Client: The target is bacterial ribonuclease 3, with this sequence: MSDIERLRRAIGFPVRGGGLLNQALTHRSAGAVNYERLEYLGDSVLEFVVSEYLYLRFPHAAEGQLTRTRAQIVKEPTLARVARSLSLGDYLRLGGGELKSGGFDRDSILADALEAIIGAFYLDGGLETAREFVLERFADELEGVDPERVHKDPKTMLQEQLQGRGGALPVYEVAGVSGAAHDQVFVVHCRIPGDDRVFEGEGGSKRKAEQSAAVKALSALSTAERHVRERSA

The starting nanobody is: QVQLVESGGGMVQPGGSLRLSCAASGFRVSLYDMSWVRRAPGKGPEWVSYIGGLIGKILYADSVKGRFTISRDNAKNTLYLQMNSLKPEDTALYYCARNRFNSLEVTYWGQGTQVTVSS

Co-folded model of the target and the binder:
Amino acid sequence: MSDIERLRRAIGFPVRGGGLLNQALTHRSAGAVNYERLEYLGDSVLEFVVSEYLYLRFPHAAEGQLTRTRAQIVKEPTLARVARSLSLGDYLRLGGGELKSGGFDRDSILADALEAIIGAFYLDGGLETAREFVLERFADELEGVDPERVHKDPKTMLQEQLQGRGGALPVYEVAGVSGAAHDQVFVVHCRIPGDDRVFEGEGGSKRKAEQSAAVKALSALSTAERHVRERSA
Amino acid sequence: QVQLVESGGGMVQPGGSLRLSCAASGFRVSLYDMSWVRRAPGKGPEWVSYIGGLIGKILYADSVKGRFTISRDNAKNTLYLQMNSLKPEDTALYYCARNRFNSLEVTYWGQGTQVTVSS
């Protein structure tokens, strides 16, 4: 049995012509006929199927809760994990440079290929076929979600809290970058207009450092609210 | 490799009760629409009951409303049909089925379990 035939049988993809599965497994580095257009389509199909599931499963969840829950399910790390559960890296067609750099184990490539496979299922057998694939392969993620326990990220929470009080948006600035090229540490300062304090965060990326700084700011605002409440008793 | 294995059939007197079970493998019952379908001697298939995977909507054929209850146990990955107040006309081979999304059309069948209601 060929390598790709093993995958085809494992996921239930039909043998009929056109080579859609082959295309879904082909990175742009390996040819002009590659997975990018299938990925484009598959992204929309995946978003729809997950949205449909959450809408029907959680009829009392607010739109914001549904949106954040969907984001958790369809984010790149989740897609890469599902792709690895299928050993998808073993079937990828990569150009020489991409293969040498370990493209078969790169989250972005694995995630893109998985979305391309979803697109291929849709083109071959319609929405029902694609839905079955998504429900089967994301079953653990879908059954494990609770929209009431999906928290907003700290930057969003800080922004909403300040806007709810009529205040200005927080401002983030990179204060420093250190460490080796493959192990950098970013330091970010978060400032709230009208407040003299500087909230410092750090992380392995600019975004992670910003979230860390937002946590510090939220904590400081929460502490001030607690002290006001306690003194009023 | 969807598989549906029914059990719990048997002989029972009119007015009696039985609970049918359908052990599912290859998919999670919580995520799919499922049905019970029966085939009486000399007759074609008759839809009995349906449970929606995503929305949990439950439907019954008029002939069984108030007497039969469909349910599922997601932890055991099992579909059930509780049959009360059984009548001779309920005698049939009962199939567990997985439906096309949001439809009574069956895409996968079990092998069936015999229910016989007679004095």
């Amino acid at each position: 049995m060929s390598d790709i035939e093993r995958l085809r049988r494992a996921i239930g993809f039909p043998v009929r012509g056109g080579g859609l599965l082959n295309q879904a497994l082909t990175h742009r580095s390996a040819g002009a006929v590659n997975y990018e257009r299938l990925e484009y389509l598959g992204d929309s199909v995946l978003e729809f199927v997950v949205s449909e599931y959450l809408y029907l499963r959680f009829p009392h969840a607010a739109e914001g809760q549904l949106t954040r829950t969907r984001a958790q399910i369809v984010k790149e790390p989740t897609l890469a994990r599902v792709a690895r559960s299928l050993s998808l890296g073993d079937y990828l067609r990569l150009g020489g440079g991409e293969l040498k750099s370990g493209g078969f184990d790169r989250d972005s490539i694995l995630a893109d290929a998985l979305e391309a496979i979803i697109g291929a299922f849709y083109l071959d057998g319609g929405l029902e076929t694609a839905r079955e694939f998504v429900l089967e392969r994301f079953a653990d993620e879908l059954e494990g979600v609770d929209p009431e326990r999906v928290h907003k990220d700290p930057k969003t929470m800080l922004q909403e809290q300040l806007q709810g009080r009529g205040g200005a948006l927080p401002v983030y600035e990179v204060a420093g970058v250190s460490g080796a090229a493959h192990d950098q540490v970013f330091v970010v300062h978060c400032r709230i207009p009208g407040d003299d304090r500087v909230f410092e965060g750090e992380g392995g990326s600019k975004r992670k450092a910003e979230q860390s700084a937002a946590v510090k700011a939220l904590s400081a605002l929460s502490t001030a609210e607690r002290h006001v409440r306690e003194r009023s008793a | 490799q969807v598989q549906l294995v029914e059990s719990g059939g048997g002989m029972v007197q009119p007015g009696g009760s039985l609970r049918l079970s359908c052990a599912a493998s290859g998919f999670r019952v919580s995520l799919y629409d499922m049905s019970w379908v029966r085939r009486a001697p000399g007759k074609g298939p008759e839809w009995v009951s349906y449970i929606g995977g995503l929305i949990g909507k439950i439907l019954y054929a008029d002939s069984v409303k108030g007497r039969f209850t469909i349910s599922r146990d997601n932890a055991k990955n099992t579909l059930y049909l509780q049959m009360n107040s059984l009548k001779p006309e309920d005698t049939a081979l009962y199939y567990c089925a997985r439906n096309r999304f949001n439809s009574l059309e069956v895409t996968y069948w079990g092998q069936g379990t015999q229910v016989t209601v007679s004095s």

Where does it sit on the target?

Consultant: On a helical surface where the target's Y53, L56, L135 and A139 lie among charged residues: E52, R57, E128, R131, E132, E136, D140 and E143. The nanobody meets it with R28, S30, L31 and Y32 from CDR1, L54 and I55 from CDR2, and R98, R100 and F101 from CDR3. Numbering runs sequentially along each chain and follows no antibody scheme. The structures are predictions, and every verdict on binding is computed from them, not measured. Each mutant is compared with the incumbent, the best design so far.

Client: What does F101Y do?

Consultant: In CDR3, F101 rests against the target's E52, L56 and R131, with a backbone hydrogen bond to E128. The mutant is a poorer predicted binder, so F101 stays. The model cannot place this mutant reliably, which leaves no new contacts to read. The added hydroxyl may be costly to bury beside the target's L56.

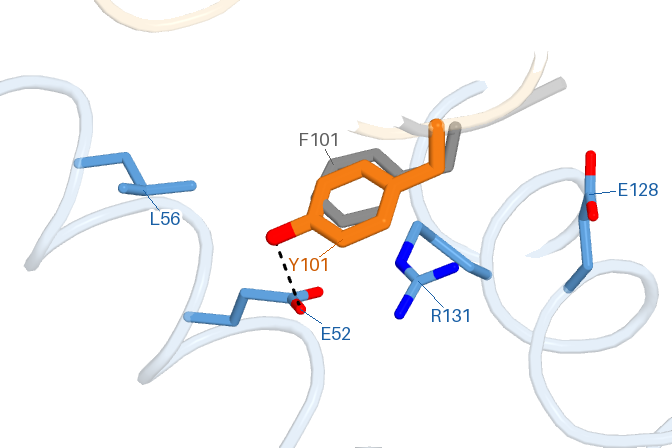
The F101Y mutation beside target E52, L56, E128 and R131, with the old side chain in gray, the new one in orange and target residues in blue. Here and below, any dashes link polar atoms that lie close in one sampled model; the discussion ignores those that don't recur across predictions.

Client: And I55F, in CDR2?

Consultant: I55 leans on the target's L56. Predicted binding is essentially unchanged, and the incumbent stands. The phenylalanine finds no consistent partner on the target, which suggests that the isoleucine's contact contributes little.

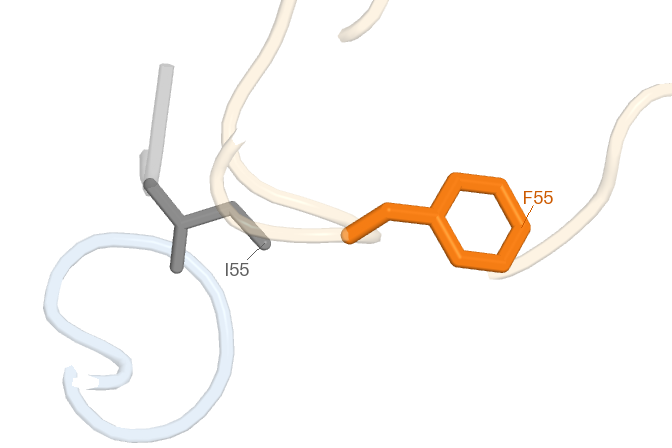
The I55F mutation, with the old binder laid onto the new pose and no target residue near enough to draw.

Client: How about F27Y?

Consultant: This CDR1 residue only grazes the target's E136. The mutation is computed to be neutral and is not kept. Y27 makes no lasting contact, and the binder's R28 stops packing against target E143. Position 27 seems too peripheral for a hydroxyl to matter much.

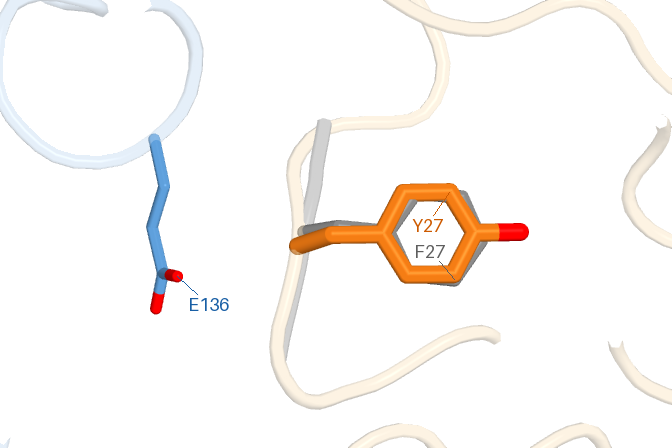
The F27Y mutation beside target E136.

Client: What happens with F101V?

Consultant: It replaces the ring that lies against target E52, L56 and R131, at the position with the backbone hydrogen bond to E128. The calculation has no real preference, so F101 remains. Valine keeps only the packing against R131. A branched, nonpolar side chain is apparently enough here, though the contacts don't explain why the losses cost so little.

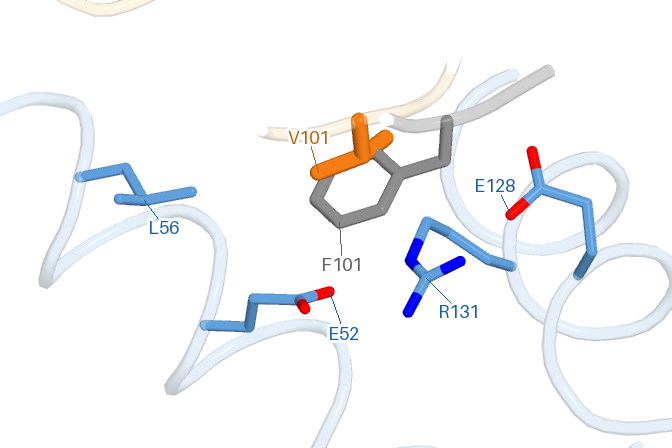
The F101V mutation with target E52, L56, E128 and R131.

Client: And F101D at the same position?

Consultant: Again the starting point is phenylalanine against target E52, L56 and R131, plus the backbone bond to E128. Aspartate is expected to reduce affinity and is dropped. No dependable pose emerges. It would put a negative charge near the target's E52 and E128 and remove nonpolar cover from L56, which probably outweighs any attraction to R131.

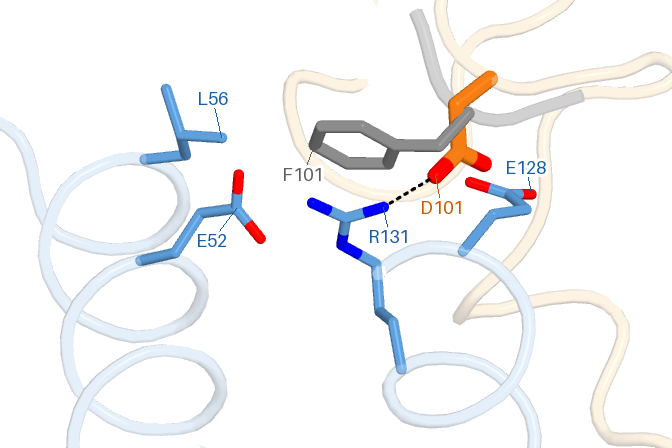
The F101D mutation with target E52, L56, E128 and R131.

Client: What about L54P?

Consultant: L54, in CDR2, sits against the target's Y53 and L56. The mutation is favored by the calculation, and this mutant becomes the incumbent. Proline touches target Y53 and R57, while the binder's R28 loses its packing against D140. Reaching R57 may help, or proline may restrict the loop to a suitable shape.

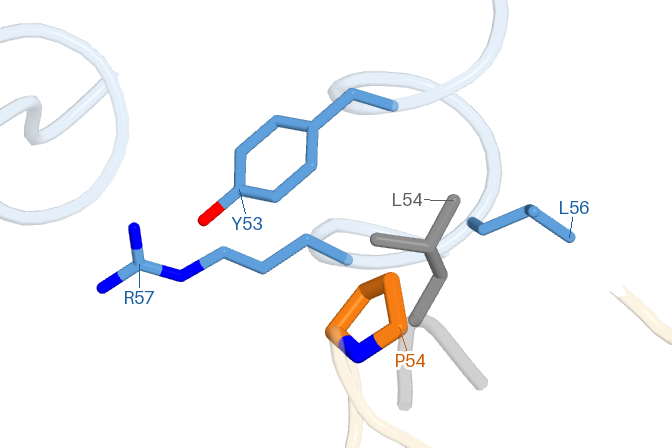
The L54P mutation with target Y53, L56 and R57.

Client: With P54 in place, what does Y108N do?

Consultant: Y108, in CDR3, just brushes the target's E132. Expected affinity stays about level, so the tyrosine is retained. Asparagine has no persistent contact with the target, consistent with a position at the margin of the interface.

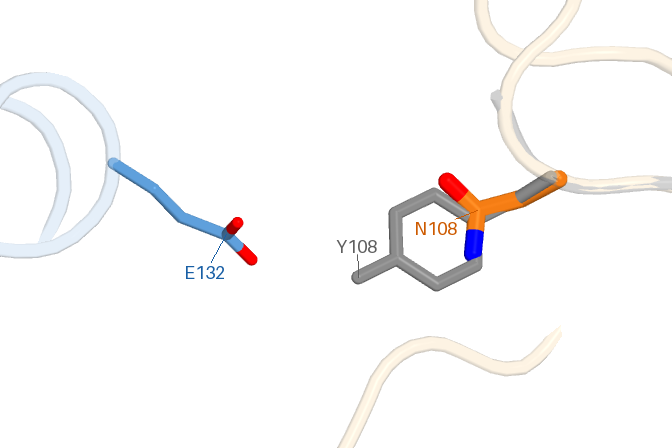
The Y108N mutation beside target E132.

Client: And R100T?

Consultant: In this incumbent, R100 of CDR3 makes only glancing contact with the target's E128. The mutant is a comparable predicted binder and is not carried forward. Threonine touches E128 just as lightly, and the binder's Y32 gains packing against target E136. Despite the acidic surroundings, the charge at position 100 seems to add little.

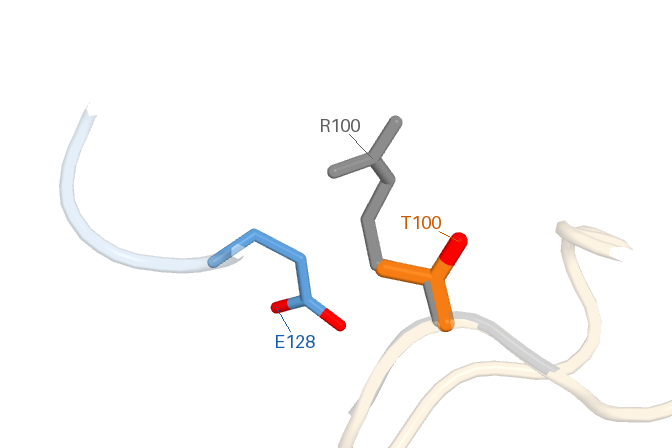
The R100T mutation beside target E128.

Client: How does L31K fare?

Consultant: L31, in CDR1, nestles among the target's Y53, L135, A139 and E143. Predicted binding is far weaker, and L31 stays. The mutant has no trustworthy placement on the target. The likely problem is burying a charge in a largely nonpolar patch: lysine would have to shed water, and the nearby acids apparently cannot repay that cost.

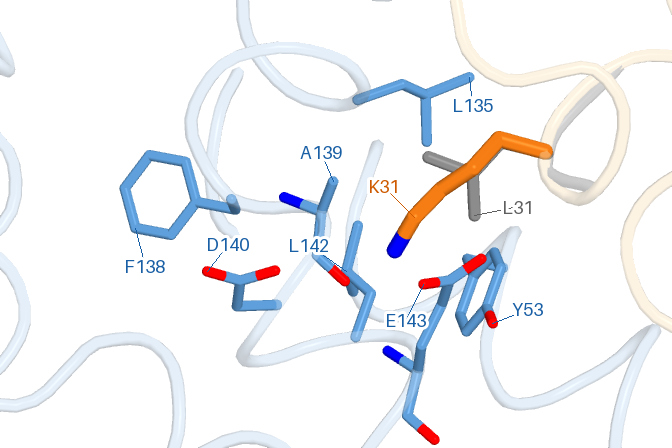
The L31K mutant laid onto the earlier design's pose, with target Y53, L135, F138, A139, D140, L142 and E143.

Client: What about its neighbor, with Y32F?

Consultant: Y32 lies against the target's L135 and hydrogen bonds to E136. The mutation is computed to be strongly favorable, so the incumbent now carries both L54P and Y32F. The phenylalanine ring packs along target E132, L135 and E136, and the binder's R98 gains a salt bridge to E136. Removing the hydroxyl plausibly lets the ring settle against the helix and frees E136 to pair with the arginine. A hydrogen bond in a model is not always worth preserving.

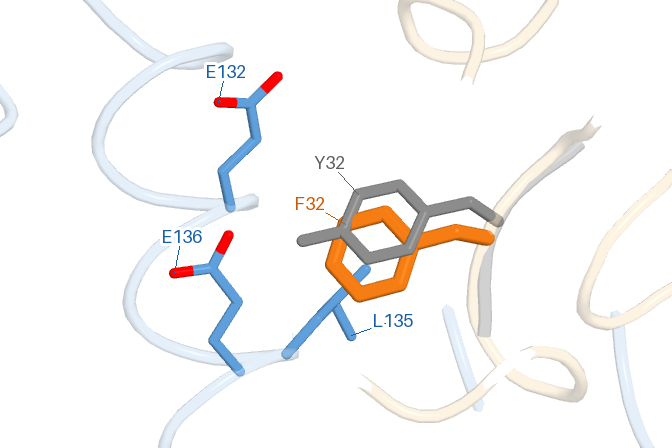
The Y32F mutation with target E132, L135 and E136.

Client: Back in CDR2, what does P54Y do?

Consultant: In the current incumbent, P54 contacts the target's Y53, L56 and R57. The mutant is a better predicted binder and takes over, with F32 retained. Tyrosine keeps those partners and also reaches target L135, while the binder's R100 gains a salt bridge to E132. The larger ring probably covers more of the nonpolar patch. Proline's rigidity is evidently not required, and what it shares with tyrosine, unlike leucine, is contact with R57.

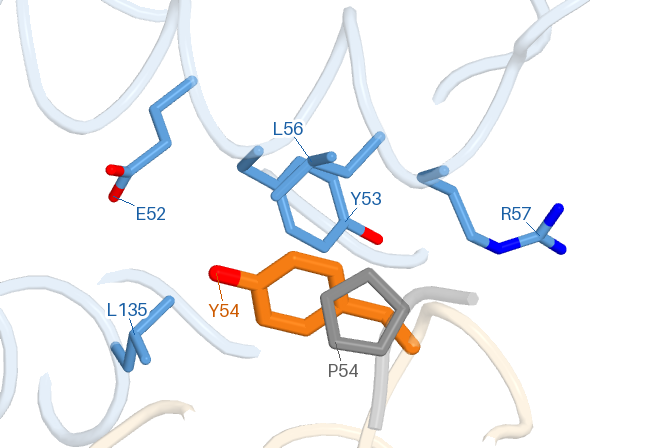
The P54Y mutation with target E52, Y53, L56, R57 and L135.

Client: And F101A on that background?

Consultant: F101 still rests on the target's E52, L56 and R131. Alanine is disfavored by the calculation, so the incumbent holds. Its methyl group merely skims target E128 and R131. Taken with tyrosine, aspartate and valine on the earlier background, this suggests that the position needs a nonpolar side chain with some bulk.

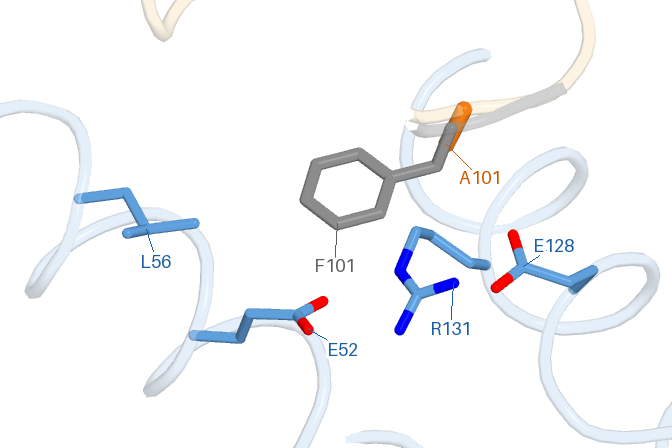
The F101A mutation with target E52, L56, E128 and R131.

Client: What comes of I55T?

Consultant: I55 is still in contact with the target's L56. Predicted binding hardly moves, and isoleucine stays. Threonine only just reaches L56, and the salt bridge between binder R100 and target E132 disappears. Position 55 again looks tolerant, and that salt bridge seems dispensable.

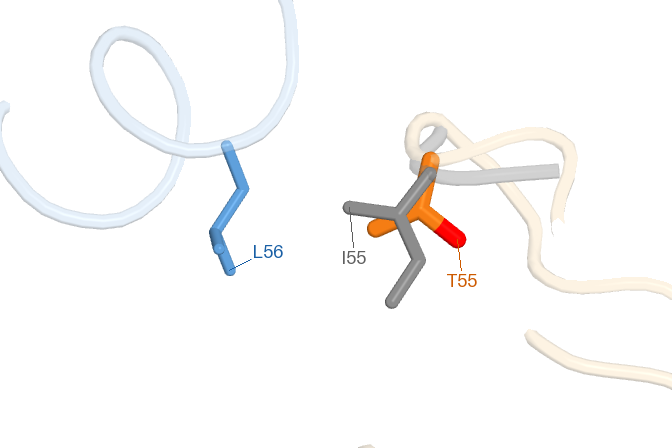
The I55T mutation beside target L56.

Client: How about F32S?

Consultant: F32 spans the target's E132, L135 and E136. Serine is expected to reduce affinity sharply and is not adopted. It holds no stable contact with the target, and the salt bridges from binder R98 to E136 and from binder R100 to E132 are lost. Since serine and tyrosine both trail phenylalanine, the site appears to reward a broad, wholly nonpolar side chain.

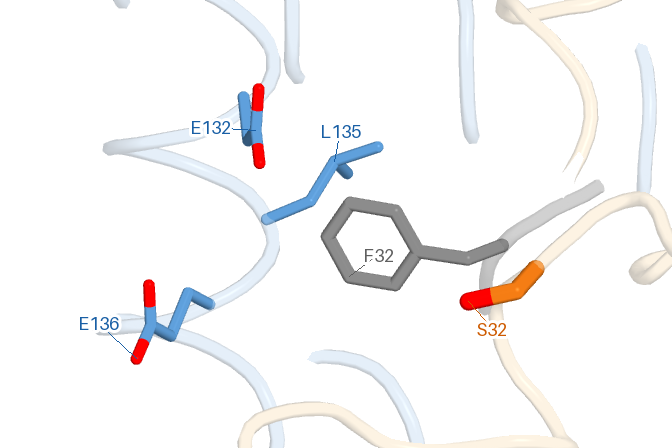
The F32S mutation with target E132, L135 and E136.

Client: Which design ranks highest overall?

Consultant: The one with Y32F and L54Y relative to the start. It is a far better predicted binder than the starting nanobody, and its interface is modelled with confidence.

Its sequence is: QVQLVESGGGMVQPGGSLRLSCAASGFRVSLFDMSWVRRAPGKGPEWVSYIGGYIGKILYADSVKGRFTISRDNAKNTLYLQMNSLKPEDTALYYCARNRFNSLEVTYWGQGTQVTVSS

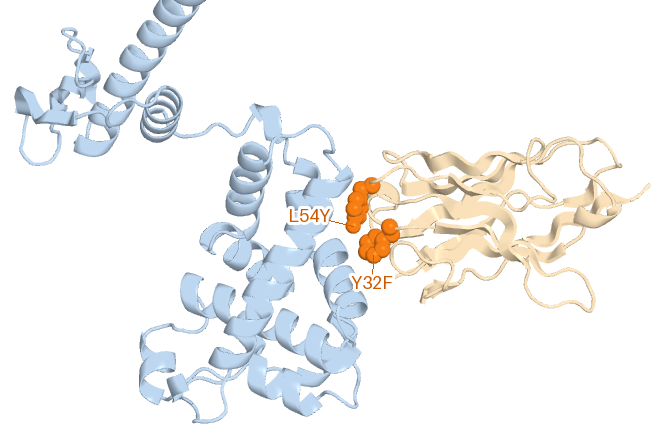
The whole final complex, with the target in pale blue, the binder in pale orange and the side chains changed by Y32F and L54Y as orange spheres.

Client: So what does this target want from a binder?

Consultant: The predictions favor close, largely nonpolar packing over the target's Y53, L56, L135 and A139, carried by binder positions 31, 32, 54 and 101. They prefer leucine at 31, phenylalanine at 32, and at 54 a tyrosine that reaches both R57 and L135 on the target. At 101 they favor a hydrophobic side chain such as phenylalanine, with valine comparable on the starting background.

Around that core, the binder's R28 pairs with target D140 and E143, its S30 hydrogen bonds to E143, and its R98 pairs with E132 and E136, although no mutant tests those binder residues directly. Binder positions 27, 55, 100 and 108 accept the substitutions tried without predicted gain. The calculations argue against lysine at 31, aspartate at 101, and a hydroxyl or a very small side chain at either 32 or 101.